Side-chain replacements in a minibinder against a Roseomonas phasin domain

The target is a phasin domain-containing protein from Roseomonas: MSSSSFTDTLPTPGMFHELLTPGCKVMLQAAQEGNRAIHDAIRCEMRIAMDAQQQVGTALQKLHTSPEAGQLPQIQSNITLAILHSLELRARNMLDLAERLQNTGIRMLTMTTAGASVQPTEQ

The starting design is a 72-residue minibinder: LYPLLFALLAVEGEQAKDDPELQEMFDRVLEVFERAMEAEDPEEKKRLFDEGFDLDDEFTEAYFRKLAERND

Predicted complex (target, then binder):
Amino acid sequence: MSSSSFTDTLPTPGMFHELLTPGCKVMLQAAQEGNRAIHDAIRCEMRIAMDAQQQVGTALQKLHTSPEAGQLPQIQSNITLAILHSLELRARNMLDLAERLQNTGIRMLTMTTAGASVQPTEQ
Amino acid sequence: LYPLLFALLAVEGEQAKDDPELQEMFDRVLEVFERAMEAEDPEEKKRLFDEGFDLDDEFTEAYFRKLAERND
Repeated sequence: MSSSSFTDTLPTPGMFHELLTPGCKVMLQAAQEGNRAIHDAIRCEMRIAMDAQQQVGTALQKLHTSPEAGQLPQIQSNITLAILHSLELRARNMLDLAERLQNTGIRMLTMTTAGASVQPTEQ
Repeated sequence: LYPLLFALLAVEGEQAKDDPELQEMFDRVLEVFERAMEAEDPEEKKRLFDEGFDLDDEFTEAYFRKLAERND
């Protein structure tokens, strides 16, 4: 048997809003931060891939147009370096994404825990 | 290369559903990315992808702003 006083009260109690909303706001902030991190990672991956393709394409064009015997090792080295550099940048990009998502998750957990409990000092 | 981009765009298409302003912004994002994928000049391709991601940043900020307003 619920009290009917809720239907007679125009202002919504801010206490329920504060109890229910803090988790939603933290989750919304985490979603925005995660979405931006993913968006930045995809943009960065596309840039890395296009730069590597351009460098390899340039090296292959030199091989096609004027292959001198002395230039063949240099062209092979340039292609290898471009691939290795691309792999290094992609690894850094993945680590940056993982770090940003981890930091977002840690901050979300910390805010939820702090809002849910009054902590006694353990030290 | 493009699978992550397509996944992102599919999610954003659902976010734009039933909101004419977001749908218009998303349509512009799609148009720019389609032109970027069709471009043959590497420098034009890079420019169009950068433009597409700039428009996508605007779409994403608008989406989360509207979402926050509905939850208020």

The site is a helical surface of the target, running from L28 and A31, past N35 and H39, to the nonpolar I42, M46 and M50, which are flanked by R43 and R47. The binder meets it mainly with helix 3, joined by helix 1 and the N-terminal loop. Nothing here is measured in a laboratory: structures and effects on binding alike are computed. Each step modifies the incumbent, the best design so far, and is compared with it.

1. L5->K changes a helix 1 leucine that has no steady contact with the target. The predicted affinity of the variant, set against the incumbent, comes out behind. No reliable pose emerges, and lost contacts cannot explain the result. A charge may be unwelcome so near the target's nonpolar I42 and M46.

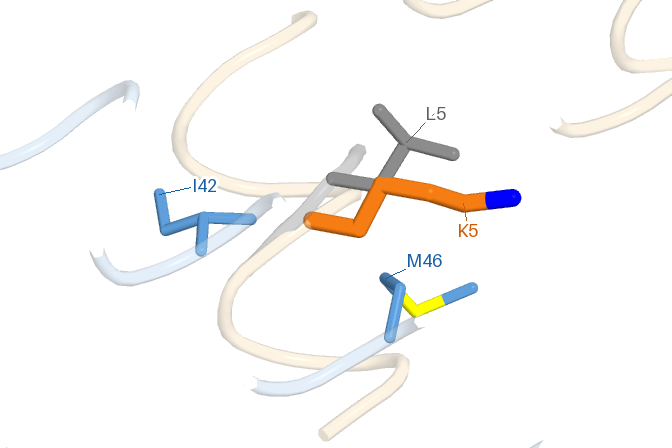
L5->K beside target I42 and M46, with the old side chain in gray, the new one in orange and target residues in blue. Throughout, dashed lines are the polar contacts of just the one model drawn; the text goes by what most predictions agree on, which may be fewer bonds.

2. L8->A + K45->E + T60->I alters a leucine resting on target H39 and I42, and two helix 3 residues that graze target M50 and N35, respectively. The variant is predicted to be affinity-lowering. Its placement is uncertain. Alanine may leave a gap where leucine packed, but the replacements cannot be judged separately.

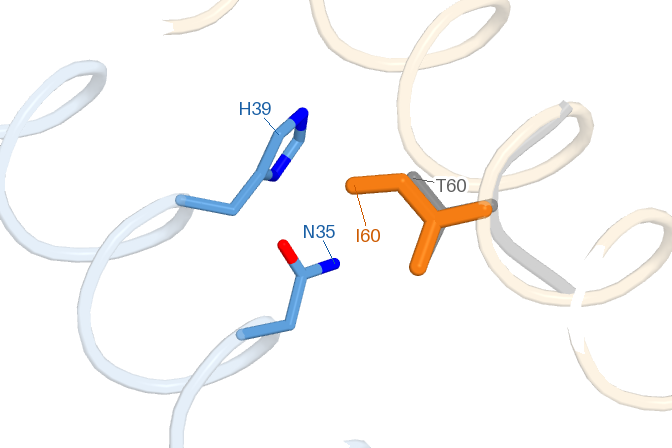
T60->I near target N35 and H39, with the variant laid onto the earlier design's pose.

3. L5->M + D54->W + D56->R changes the noncontacting leucine and two helix 3 aspartates: D54 forms a salt bridge with target R43, and D56 a hydrogen bond with target H39. Once these are introduced, the design is expected to become a weaker binder. It has no dependable pose. Removing acids and adding a positive charge near target R43 is a plausible cause.

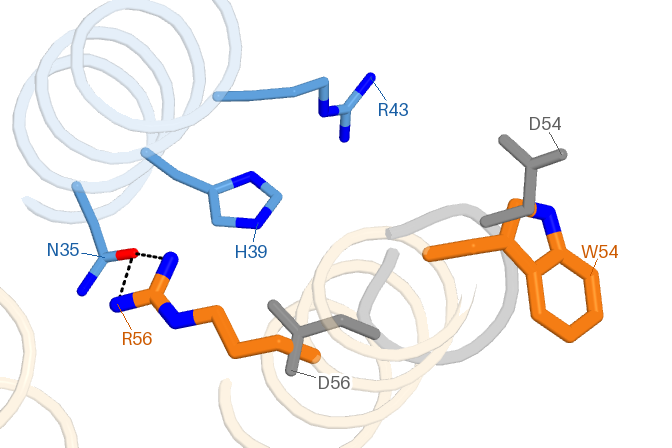
D56->R and D54->W with target N35, H39 and R43.

4. L1->E + E43->D + D56->S affects the terminal leucine lying against target M46 and A49, and the hydrogen-bond partners of target Q54 and H39, respectively. For this variant, predicted binding deteriorates. The complex cannot be modelled with confidence. The shorter side chains may fall short of their partners, or glutamate may suit the nonpolar patch poorly.

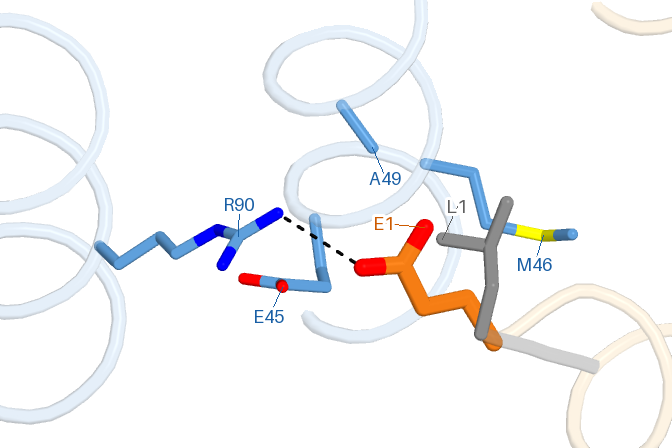
L1->E with target E45, M46, A49 and R90.

5. T60->Q lengthens a helix 3 residue that only brushes target N35. So edited, the binder is predicted to bind more strongly. Q60 hydrogen-bonds to target N35 and lies against H39, probably because its amide reaches across a gap that threonine cannot span. Elsewhere, binder E61 gains a salt bridge with target R36, while binder F53 loses a backbone hydrogen bond with target R43. The variant becomes the incumbent.

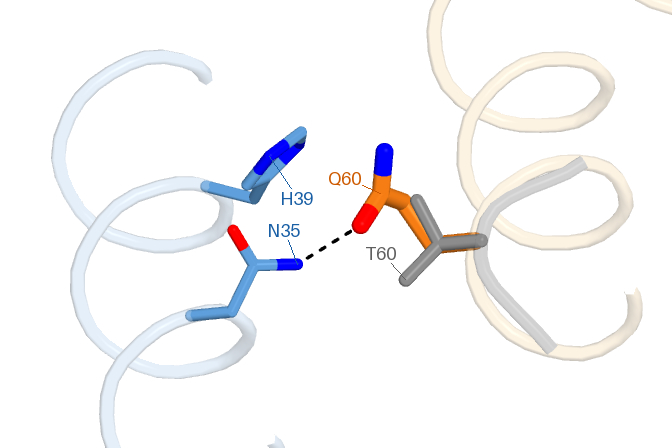
T60->Q with target N35 and H39.

6. F49->Y + D50->S + L67->Y spans helix 3, where F49 sits on target M46 and M50, D50 pairs with target R47, and L67 meets target L28. The computed affinity comes out far behind the incumbent's. No trustworthy pose is found. Serine cannot keep the salt bridge, and the tyrosines bring hydroxyls and bulk to nonpolar contacts, so any of the three could be responsible.

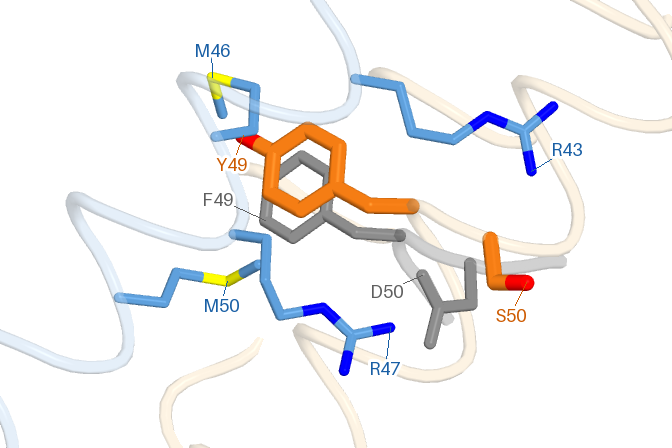
F49->Y and D50->S with target R43, M46, R47 and M50.

7. Q15->W puts a large ring at a helix 1 position with no lasting target contact. The variant is predicted to be roughly affinity-preserving. W15 settles against target N35, and binder L5 and F53 gain contacts with target M46 and H39, respectively. However, binder Q60 loses its hydrogen bond to N35, and binder D57 leaves both its partner, target R43, and the like-charged target D40. Gains and losses seem to cancel, and the incumbent stays.

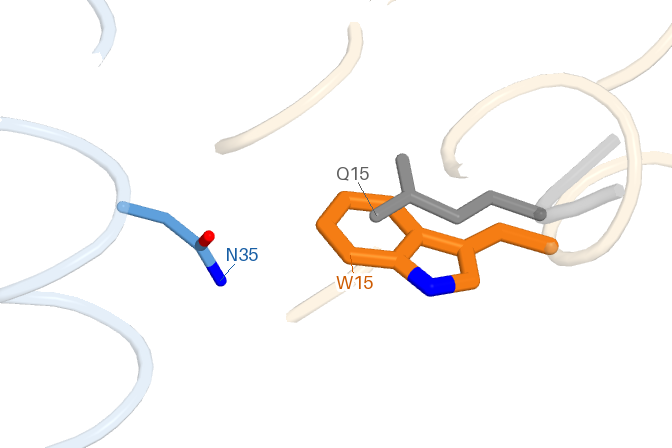
Q15->W with target N35.

8. L8->T changes only the helix 1 leucine that covers target H39 and I42. With it, the design is expected to become a much weaker binder. No pose is well supported. Threonine is shorter, polar and less favorable in a helix, which suggests that leucine supplies nonpolar reach, support for the fold, or both.

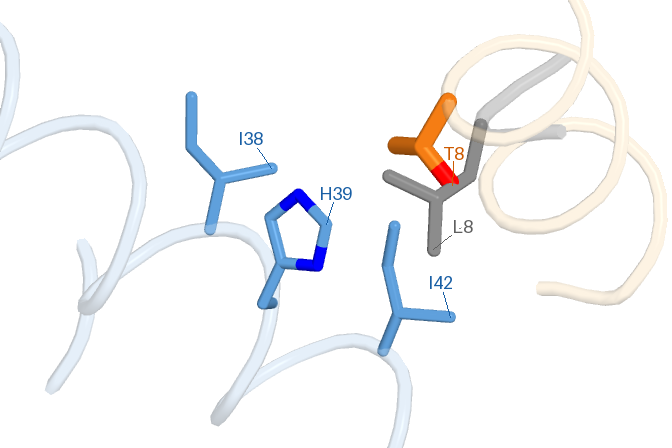
L8->T near target I38, H39 and I42, with the variant laid onto the earlier design's pose.

9. K46->R + E61->K + Y63->F lies wholly in helix 3. Binder K46 leans on target M50 and pairs with D51, binder E61 pairs with target R36, and Y63 has no steady partner. Predicted binding persists essentially unchanged. R46 keeps the lysine's contacts and hydrogen-bonds to target Q54, which binder E43 releases. K61 and F63 make no steady contact. Binder F53 again gains target H39, and binder D57 loses target R43. These exchanges may offset one another, and none of the replacements is kept.

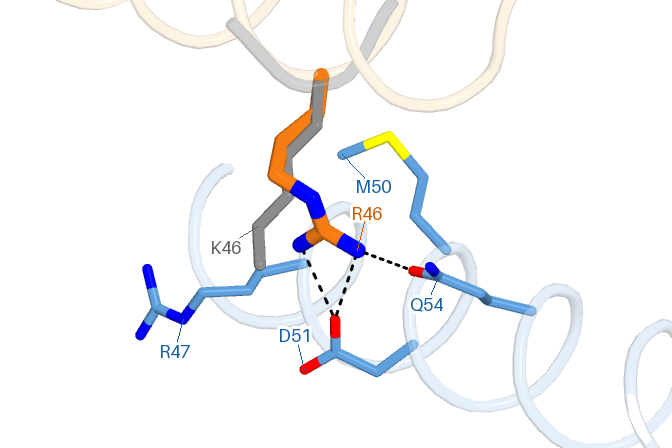
K46->R with target R47, M50, D51 and Q54.

10. V29->I + K46->R + A68->G combines the same lysine replacement with changes to a noncontacting helix 2 valine and a helix 3 alanine at the fringe of target L28. Edited this way, the binder is expected to bind more strongly. R46 holds target M50 and D51 and again takes over target Q54 from binder E43, while I29 and G68 add no contact. Arginine's branched head can serve neighboring polar partners, but it was also present in the even result of step 9, so credit cannot be assigned. All three are carried forward.

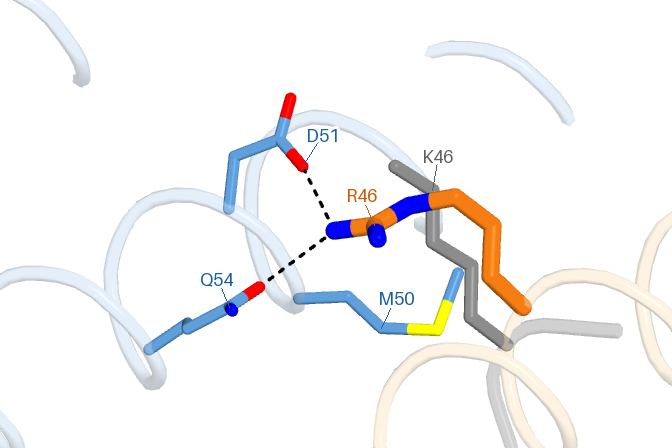
K46->R with target M50, D51 and Q54.

11. F64->W enlarges the helix 3 ring that lies across target L28, A31, Q32 and N35. The modelled affinity comes out about even with the incumbent's. W64 covers the same residues, while binder E61 loses its salt bridge to target R36. The patch apparently accepts a larger aromatic without rewarding it, and phenylalanine remains.

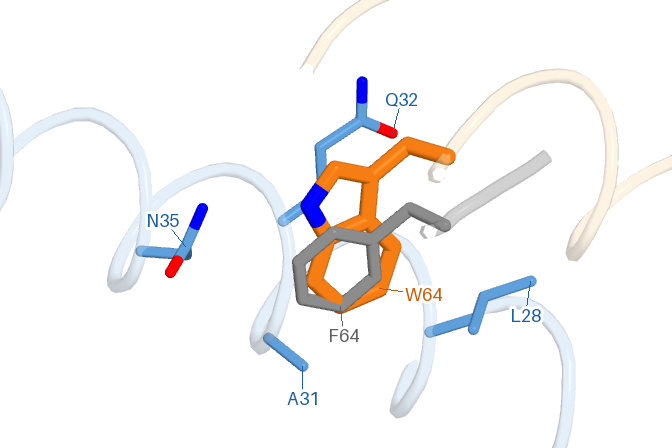
F64->W with target L28, A31, Q32 and N35.

12. D56->R, now alone, reverses the charge of the aspartate hydrogen-bonded to target H39. The variant is predicted to be strongly affinity-lowering. It cannot be placed reliably. The likely reason is that a long, positive side chain cannot replace a compact hydrogen-bond acceptor beside the histidine. Steps 3 and 4, which also removed this aspartate, are consistent with that reading.

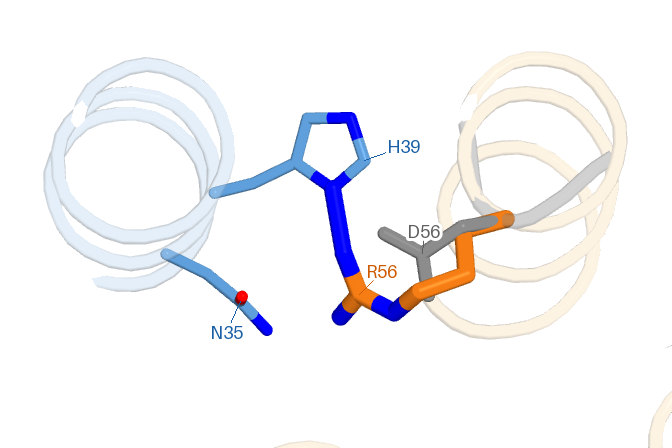
D56->R with target N35 and H39.

13. F64->L substitutes an aliphatic side chain for the ring over target L28, A31, Q32 and N35. Once it is introduced, the design is predicted to become a far weaker binder. Its pose is unresolved. Since tryptophan is tolerated here, hydrophobicity alone seems insufficient, and the patch probably needs a broad, flat face.

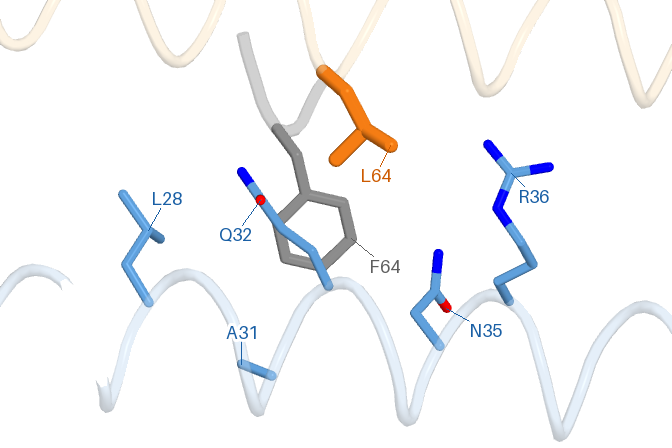
F64->L with target L28, A31, Q32, N35 and R36.

14. E61->K, by itself, reverses the charge of the helix 3 glutamate paired with target R36. Binding is expected to persist about unchanged. K61 finds no steady partner, so the salt bridge appears dispensable, perhaps because it lies at the solvated rim. The incumbent keeps its glutamate.

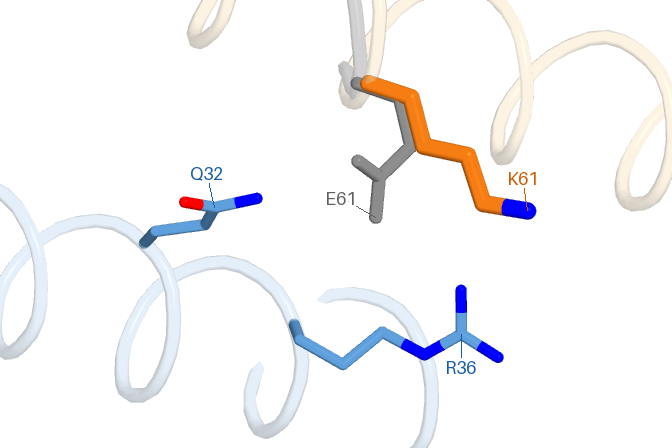
E61->K with target Q32 and R36.

15. L8->I + K45->M + F64->H changes the leucine on target H39 and I42, a lysine now resting on target M50, and the ring on the patch around target A31. With these replacements, the binder is predicted to bind much less strongly. No convincing pose results. Isoleucine branches closer to the backbone than leucine, and histidine is smaller and more polar than phenylalanine. Steps 8 and 13 make both suspect, though neither is isolated here.

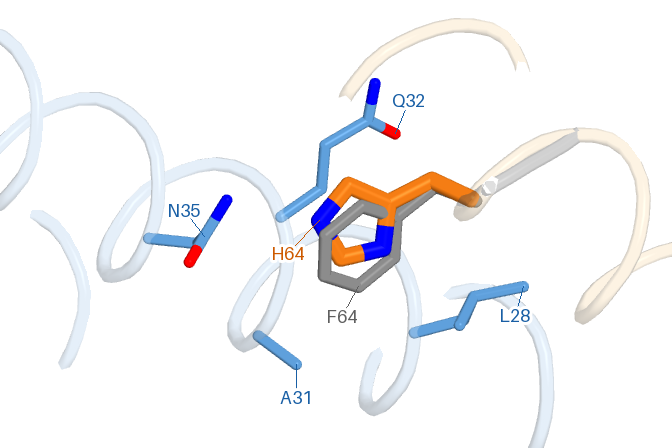
F64->H near target L28, A31, Q32 and N35, with the variant laid onto the earlier design's pose.

16. D72->E lengthens the binder's C-terminal residue, which has no steady target contact. The predicted affinity comes out level with the incumbent's. E72 likewise stays free, as might be expected when the charge is conserved at a loose chain end. It is not retained.

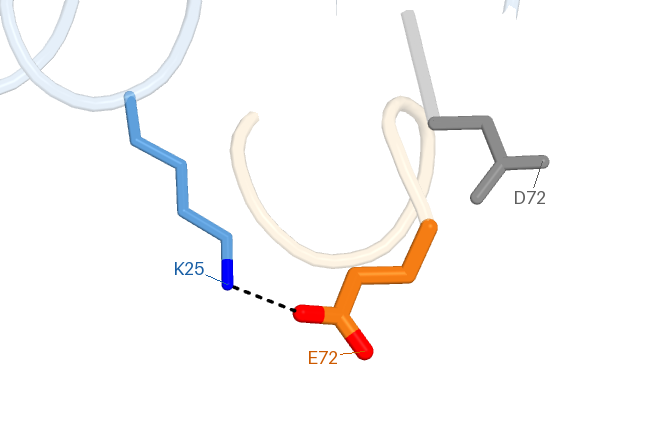
D72->E near target K25.

17. N71->L makes a noncontacting polar residue at the end of helix 3 nonpolar. The variant is computed to be affinity-enhancing. L71 nestles against target C24 and L28, probably extending the hydrophobic contact made by binder F64 and L67. Binder E61 loses its salt bridge to target R36, in keeping with that pair being optional. This variant is the new incumbent.

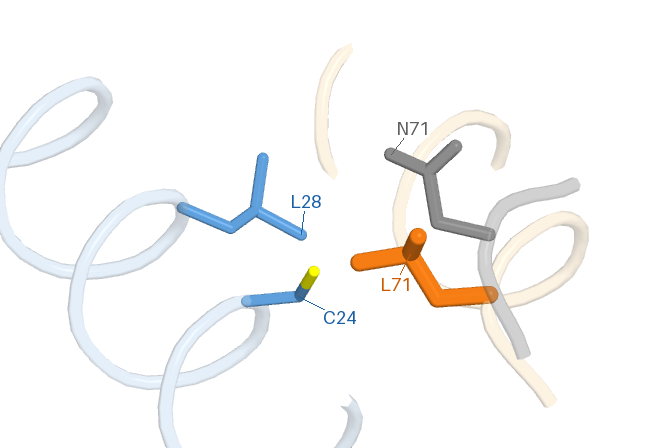
N71->L with target C24 and L28.

18. D50->W + F53->Y + L71->F alters an aspartate now paired with target R43 and R47, the central ring on target I42, R43 and M46, and the leucine on target C24 and L28. The design is expected to become a much weaker binder. Its position on the target is uncertain. As in step 6, the acid at position 50 is removed, but the added hydroxyl and bulk could equally be the cause.

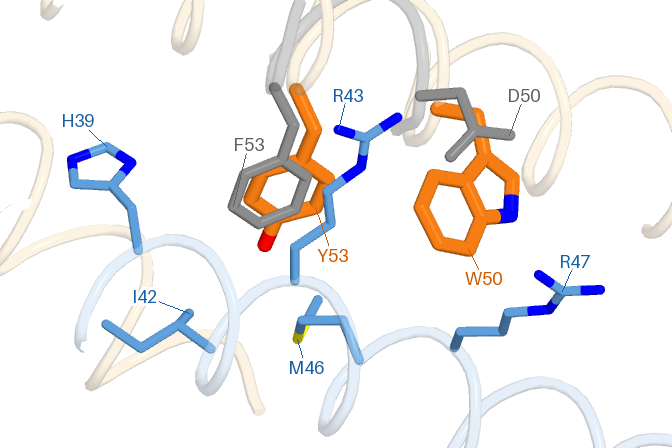
F53->Y and D50->W with target H39, I42, R43, M46 and R47.

19. L1->M + D18->G + R70->K changes the terminal leucine, now touching target A49, along with a loop aspartate and a helix 3 arginine that have no steady partners. For this variant, predicted binding improves. None of the new residues contacts the target steadily, so the contacts do not explain the gain. All three are kept.

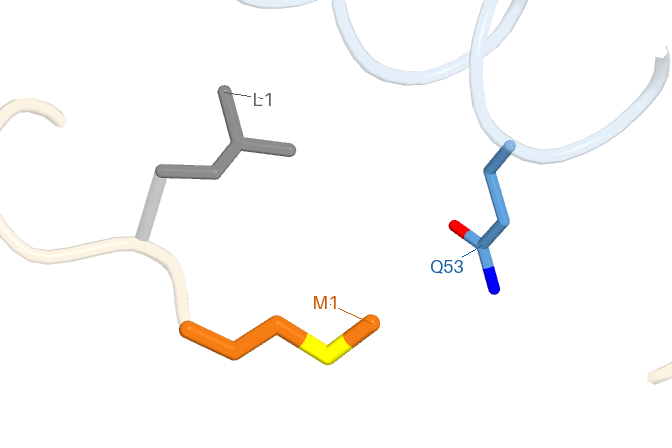
L1->M near target Q53, with the old binder laid onto the new pose.

The best design overall is that of step 19, carrying L1->M + D18->G + V29->I + K46->R + T60->Q + A68->G + R70->K + N71->L: MYPLLFALLAVEGEQAKGDPELQEMFDRILEVFERAMEAEDPEEKRRLFDEGFDLDDEFQEAYFRKLGEKLD

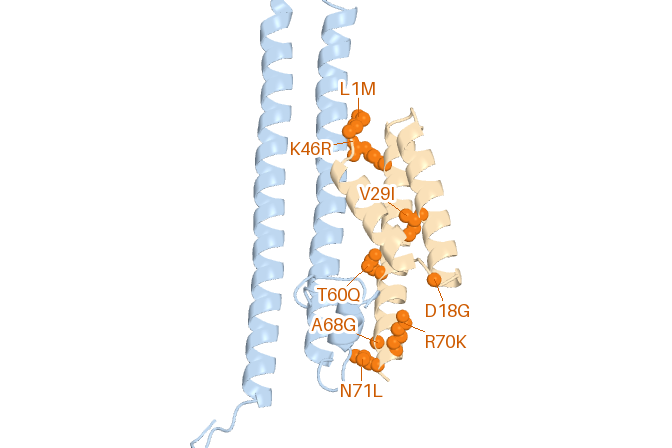
The whole final complex, with the target in pale blue, the binder in pale orange and side chains that differ from the start as orange spheres.

Its interface is modelled with confidence, and its predicted binding is far better than that of the starting design. In this model, binder E61 regains target R36, while L71 is no longer among the steady contacts.

The predictions favor a helix that lays nonpolar side chains along the target. Binder position 64 needs a large aromatic, phenylalanine or tryptophan, over target L28, A31, Q32 and N35, and position 8 favors leucine against target H39 and I42. Binder F49 and F53 cover the target's I42, M46 and M50, and binder L67 covers target L28, although these were changed only in combination. Leucine is preferred to asparagine at binder position 71.

Among the binder's polar positions, the predictions favor aspartate at 56 for target H39 and glutamine at 60 for target N35 and H39. The preferred designs also keep acids at 50, 54 and 57 around target R43, and a basic residue at 46 facing target D51, though their separate contributions are untested. Binder positions 15, 61 and 72 tolerate the changes tried. The replacements to avoid are lysine at 5, a short polar residue at 8, arginine at 56 and a smaller, nonaromatic side chain at 64.